# Nanobody variants against an odorant binding protein

The target is an odorant binding protein from Ditrysia, the group that includes most moths and butterflies.

Target sequence: MTEEELKAEFTKHVMKCLKTNPVEMAELTNLQKLIVPQRNDVKCLLACAYKSEGLMTQDGLYNLEHAYKVAELTKNGDEKRLENGKKMSDLCSEVNKQKVSDGEKGCERAGLMFKCGVENAPKFGFKL

Its site is mostly helical, comprising T11, V14, M15, L18, K19, M25, A26, L28, T29, Q32 and K33, along with loop residues P22 and E24.

The binder is a nanobody, which starts as: QVQLVESGGGLVQAGGSLRLSCAASGSVSSIDIWGWYRQAPGKQRELVAAIYSSGNANYGDFVKGRFTISRGNAKNTVYLQMNSLSVEDTAVYYCAAFLFRGRDSDYLYWGQGTQVTVSS

Predicted starting complex, target first:
């Protein structure tokens, strides 16, 4: 599975979540430009999409097991790429240790997850 | 590229109705979200309505059930049915289109706007 295919699959989850989590079109543009969202409604959209895709548990936590499955699917025969994917996943699972005020809704943690991915993916050789 | 052209604006008496249309040309199959925005003199541009590819719609709070966004059968047109208009609805109305698969920074497109004027 290519990075483009993975992005397209995640986009399907975002589209489904827009039904219950509408946001301004400009905010969607910001997400496409990988700008870390500040608005709670955008964070809740991300939480819905992460839960729908499986990277966030229904309890609002980063799902490391799922992240490892994604790393396997995207290694493309490259074991170094798999190793880097798992390392990035381990790093971003640290968002589970951060205190959030919205509990199982996961909106605040979704923002942290998005930020971690944007800041670290290039460091591990991934293009978002 | 997507180009958007609005029509259907004009002068209407308070309590009246208007139907705005927006026709798209270019890469219309890639449009994921259609929207109507408005801007009155001295105010910020604000969302009136959005419709998603699923058919679900979202409205600005000020709409209060008076307006309805819909897609045309050919899927290159979006409409805004505006009922029970008041002087406060006077503004330039803009069609907007968002594409998840936009190239580089071309994710959001705007029409030229159509004037709606509501007289008392």
């Amino acid at each position: 599975m290519t990075e483009e295919e993975l992005k397209a699959e995640f986009t399907k989850h975002v589209m489904k979540c827009l039904k219950t989590n509408p946001v301004e079109m400009a905010e969607l543009t910001n997400l496409q430009k990988l700008i870390v969202p500040q608005r709670n409604d955008v964070k809740c959209l991300l939480a819905c999409a992460y839960k729908s895709e499986g990277l966030m548990t229904q309890d609002g936590l980063y799902n490391l097991e799922h992240a490892y499955k994604v790393a396997e699917l995207t290694k493309n025969g490259d074991e170094k790429r798999l190793e880097n994917g798992k390392k990035m996943s381990d790093l971003c699972s640290e968002v589970n240790k951060q205190k959030v005020s919205d509990g199982e809704k996961g909106c605040e943690r979704a923002g942290l997850m998005f930020k971690c991915g944007v800041e670290n993916a290039p460091k591990f050789g991934f293009k978002l | 590229q997507v180009q958007l052209v609005e029509s259907g604006g004009g002068l209407v008496q308070a309590g009246g109705s208007l139907r705005l249309s927006c026709a798209a040309s270019g890469s219309v199959s890639s449009i994921d979200i259609w929207g109507w925005y408005r801007q009155a003199p001295g105010k910020q541009r604000e969302l009136v309505a959005a419709i998603y590819s699923s058919g679900n719609a979202n409205y600005g709070d000020f709409v209060k059930g008076r307006f309805t966004i819909s897609r045309g059968n050919a899927k290159n047109t979006v409409y805004l049915q505006m009922n029970s208009l008041s002087v406060e609805d006077t503004a330039v109305y803009y069609c907007a289109a968002f594409l998840f698969r936009g190239r580089d920074s071309d994710y959001l497109y705007w029409g030229q706007g159509t004037q709606v004027t509501v007289s008392s």

Numbering is sequential along each chain rather than by an antibody scheme, and CDR1 to CDR3 are the nanobody's binding loops. All structures and binding outcomes here are computed, not measured.

1. Binder W34, in CDR1, only grazes target M25. With W to Y at position 34, is the mutant predicted to bind less or more avidly than the starting design? Less avidly, so W34 stays. The mutant cannot be placed reliably on the target. Since tryptophan makes so little contact, its role may be to support the loop.

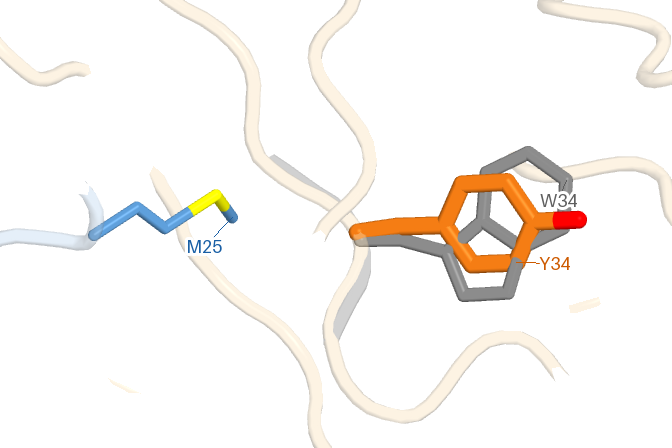
W to Y at position 34, overlaid on the earlier pose near target M25, with the old side chain gray, the new one orange and the target blue. These views use one predicted model apiece and draw its polar contacts as dashes; the discussion ignores those that don't recur across predictions.

2. Binder S105, in CDR3, lightly brushes target K33. Where does S to G at position 105 land in predicted binding, relative to the starting design? Above it, and this becomes the best design so far. Glycine also just brushes K33, while binder Y52 gains contact with target M15 and binder N58 loses contact with target P22. Glycine's flexibility may let the nanobody settle differently.

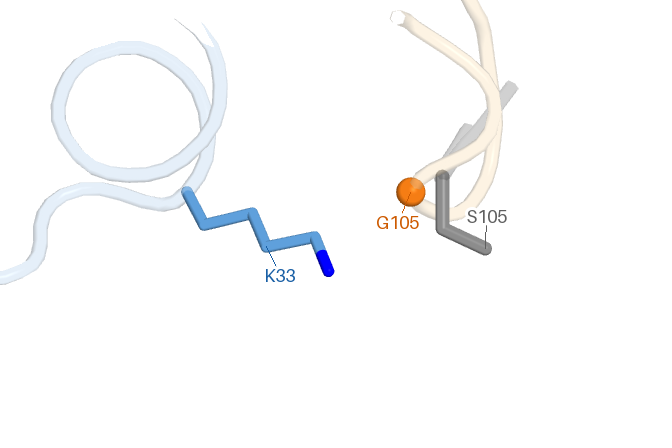
S to G at position 105, beside target K33.

3. Binder F98, in CDR3, rests against target L28 and T29. Would F to M at position 98 be expected to mature affinity? No, it erodes predicted affinity severely, and F98 stays. No dependable bound arrangement emerges. A flexible methionine probably cannot replace the broad, rigid ring against this helix.

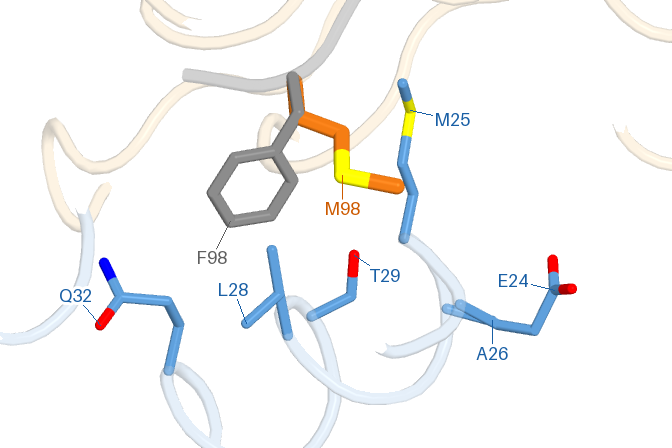
F to M at position 98, overlaid on the earlier pose near target M25, L28 and T29.

4. Binder Y107, in CDR3, lies against target T29, Q32 and K33. With Y to L at position 107, can the mutant out-bind the best design so far in the predictions? No, it falls short and is set aside. Its placement is uncertain, but leucine plausibly lacks the reach and the polar tip that suit tyrosine to these polar residues.

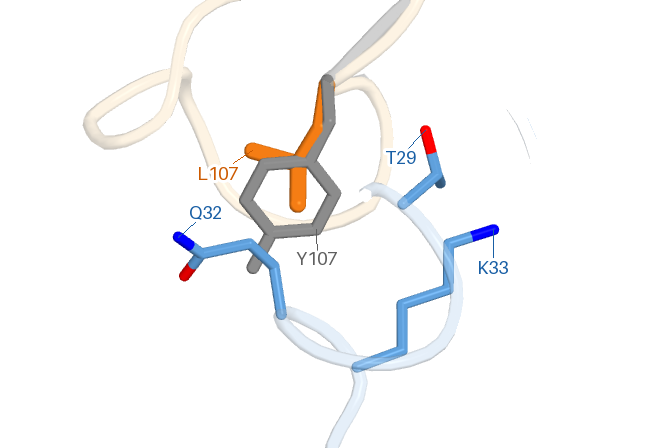
Y to L at position 107, with target T29, Q32 and K33.

5. Binder I33, in CDR1, nestles against target M15 and M25. Does I to F at position 33 give a better, worse or equivalent predicted binder? A far worse one, so I33 stays. The modelled complex is unreliable. Phenylalanine is still hydrophobic, but its ring may be too bulky for the space by the two methionines.

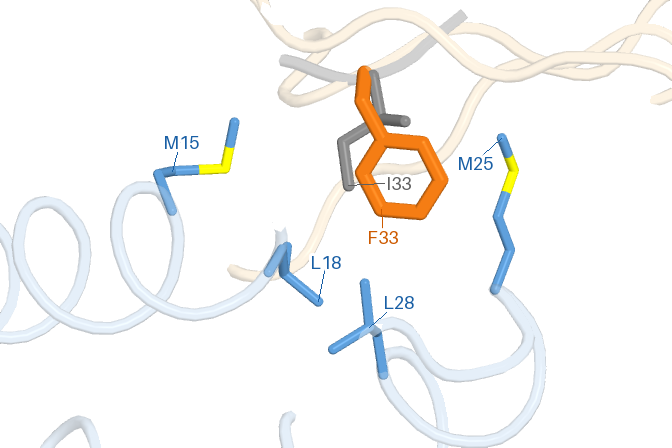
I to F at position 33, overlaid on the earlier pose near target M15, L18, M25 and L28.

6. Binder I33 still touches target M15 and M25. If I to T at position 33 were the only difference from the best design so far, would predicted binding remain the same? No, it would decrease sharply, and the swap is dropped. No clear binding mode appears. Threonine branches like isoleucine but is smaller and polar, which probably suits the methionines poorly.

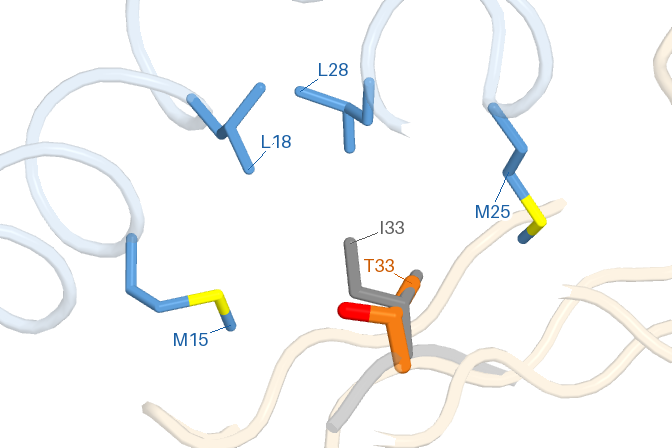
I to T at position 33, overlaid on the earlier pose near target M15, L18, M25 and L28.

7. I to P at position 33 replaces the same binder contact with target M15 and M25. Is this mutant predicted to bind less or more avidly than the best design so far? Far less avidly, so isoleucine remains. Its contacts cannot be read with confidence, though proline may distort the backbone. Together, these swaps suggest a need for both isoleucine's shape and its nonpolar character.

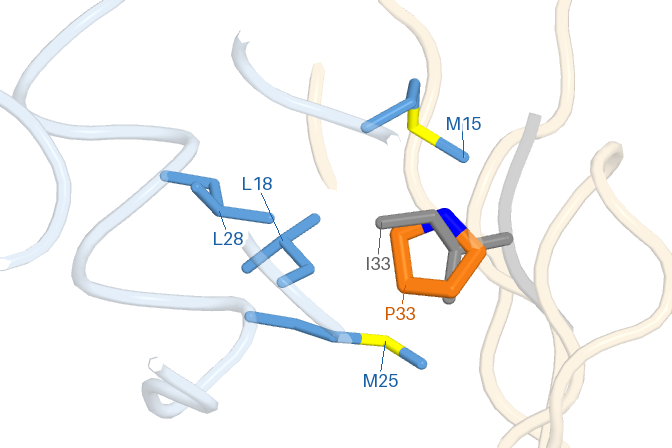
I to P at position 33, overlaid on the earlier pose near target M15, L18, M25 and L28.

8. Binder Y52, in CDR2, leans on target M15 and L18. Where does Y to L at position 52 land in predicted affinity, relative to the best design so far? Far below it, and Y52 is retained. The mutant finds no convincing position on the target. Leucine may cover this hydrophobic patch less fully than a flat ring does.

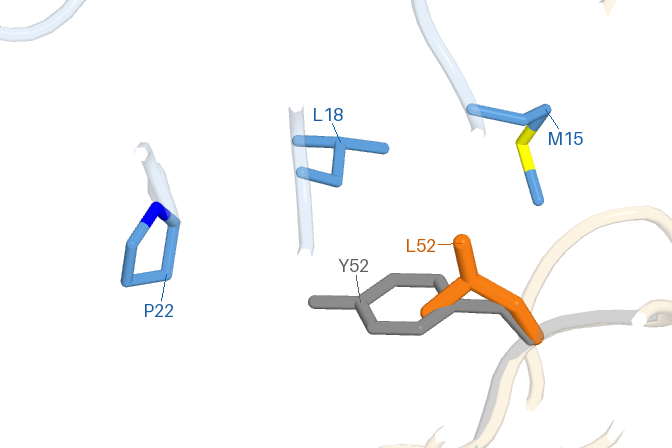
Y to L at position 52, overlaid on the earlier pose near target M15, L18 and P22.

9. Binder L108, in CDR3, sits against target M25 and A26. Would L to H at position 108 count as affinity-maturing in the predictions? No, computed affinity erodes greatly, so L108 stays. The bound structure is left in doubt. A polar ring is probably a poor partner for these two nonpolar side chains.

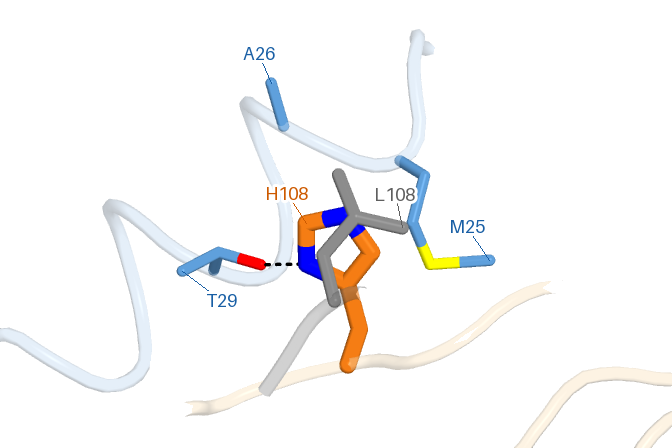
L to H at position 108, with target M25, A26 and T29.

10. L to K at position 108 replaces the same binder leucine against target M25 and A26. Is this mutant expected to out-bind the best design so far? No, it falls far short and is discarded. There is no trustworthy fit to inspect, but burying lysine's charge against a nonpolar surface is likely to be costly.

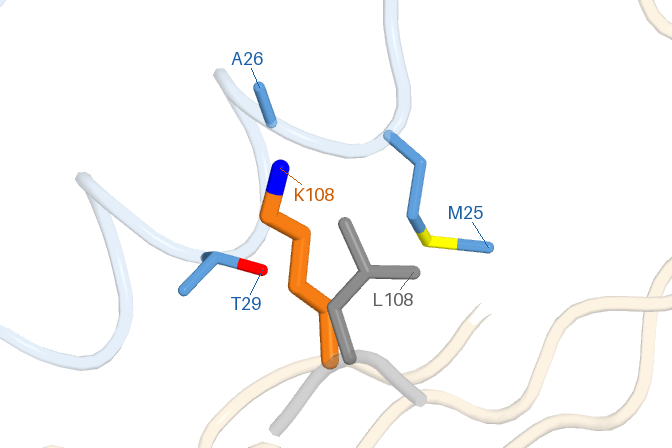
L to K at position 108, with target M25, A26 and T29.

11. Binder G35, in CDR1, makes only marginal contact with target M25. Is the mutant with G to F at position 35 a better, worse or equivalent predicted binder? Far worse, so glycine stays. How it would sit on the target is unclear. There may be no room here for a large ring.

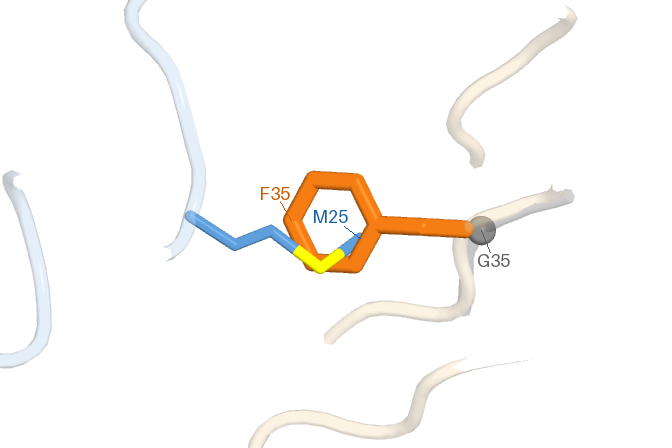
G to F at position 35, overlaid on the earlier pose near target M25.

12. Binder L99, in CDR3, has no consistent contact with the target. With L to S at position 99 as the only change, would predicted binding remain the same? No, it would increase, making this the best design so far. Serine makes no lasting contact either, but binder D32 regains target M15 and binder N58 regains target P22. The benefit seems indirect, perhaps through loop shape.

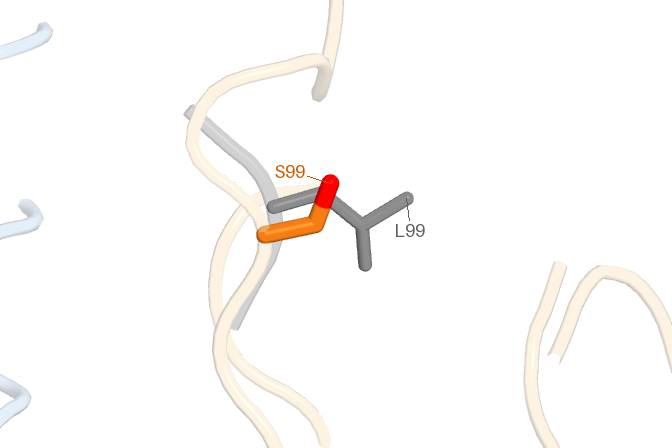
L to S at position 99, with no target residue close enough to draw.

13. Binder Y107 now touches target T29 and Q32. With Y to H at position 107, is binding predicted to be less or more avid than for the best design so far? Less avid, so tyrosine stays. Histidine keeps the Q32 contact but loses T29. Like leucine, it may be too small to span this stretch of helix.

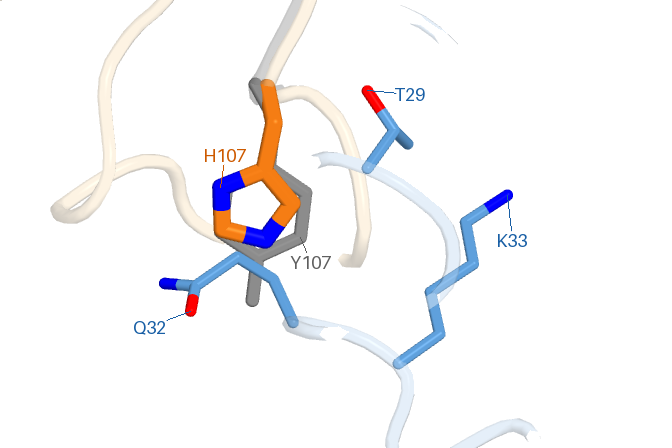
Y to H at position 107, with target T29, Q32 and K33.

14. Binder N56, in CDR2, rests on target K19. Where does N to D at position 56 land in predicted binding, relative to the best design so far? Above it, and the swap is carried forward. Aspartate keeps the contact and adds a salt bridge with K19. A similarly sized side chain that pairs with lysine's positive charge probably explains the gain.

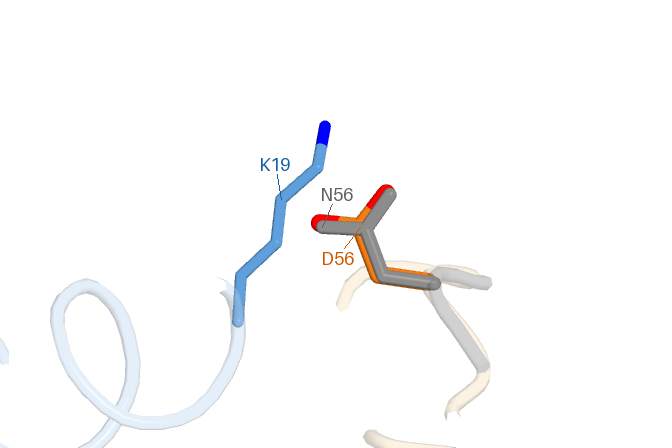
N to D at position 56, beside target K19.

15. Binder L108 now lies against target M25. Would L to Y at position 108 be expected to mature affinity? No, predicted affinity erodes steeply, and leucine is kept. The mutant has no well-defined placement. Taken with histidine and lysine, tyrosine suggests that this spot favors a compact, nonpolar side chain.

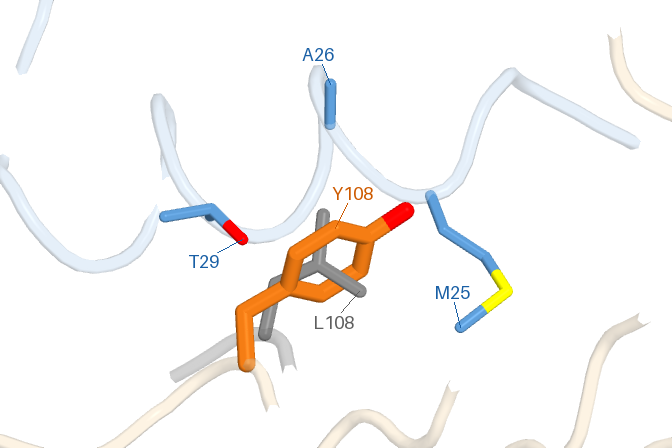
L to Y at position 108, with target M25, A26 and T29.

The best design overall combines S to G at position 105, L to S at position 99 and N to D at position 56. Its predicted binding is far better than the starting design's, and its interface is modelled with confidence.

Its sequence is: QVQLVESGGGLVQAGGSLRLSCAASGSVSSIDIWGWYRQAPGKQRELVAAIYSSGDANYGDFVKGRFTISRGNAKNTVYLQMNSLSVEDTAVYYCAAFSFRGRDGDYLYWGQGTQVTVSS

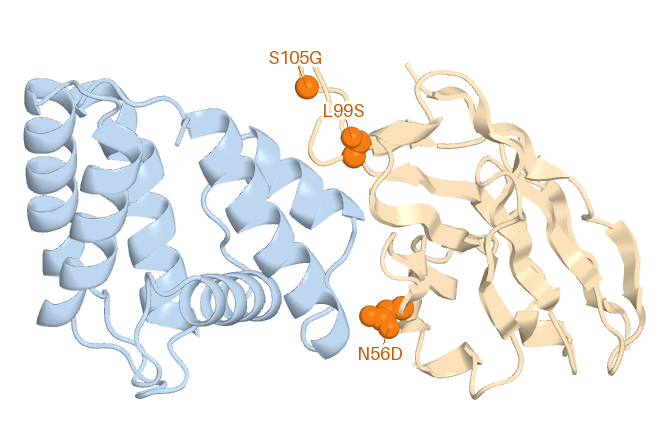
The whole final complex, with the target pale blue, the binder pale orange and the side chains that differ from the start as orange spheres.

Against this target, the predictions favor a closely fitted hydrophobic center. Target M25 is surrounded by binder I33, Y37, A96, F98 and L108, while target M15 meets binder D32, I33 and F100. Isoleucine at binder position 33 and leucine at 108 outdo every alternative tried. Large aromatic side chains are preferred at 52 (against target L18), 98 (target M25, L28 and T29) and 107 (target T29, Q32 and K33). Binder F100, never varied, also covers target T11 and V14, and its backbone hydrogen bonds to target Q32.

Around that center, binder Y37 hydrogen bonds to target E24 and the backbone of M25. The predictions favor aspartate at binder position 56, opposite target K19, along with serine at 99 and glycine at 105, where direct contact is minimal. They disfavor replacing binder W34, adding bulk at 33 or 35, putting threonine or proline at 33, placing polar, charged or bulky groups at 108, and shrinking the aromatics at 52, 98 and 107.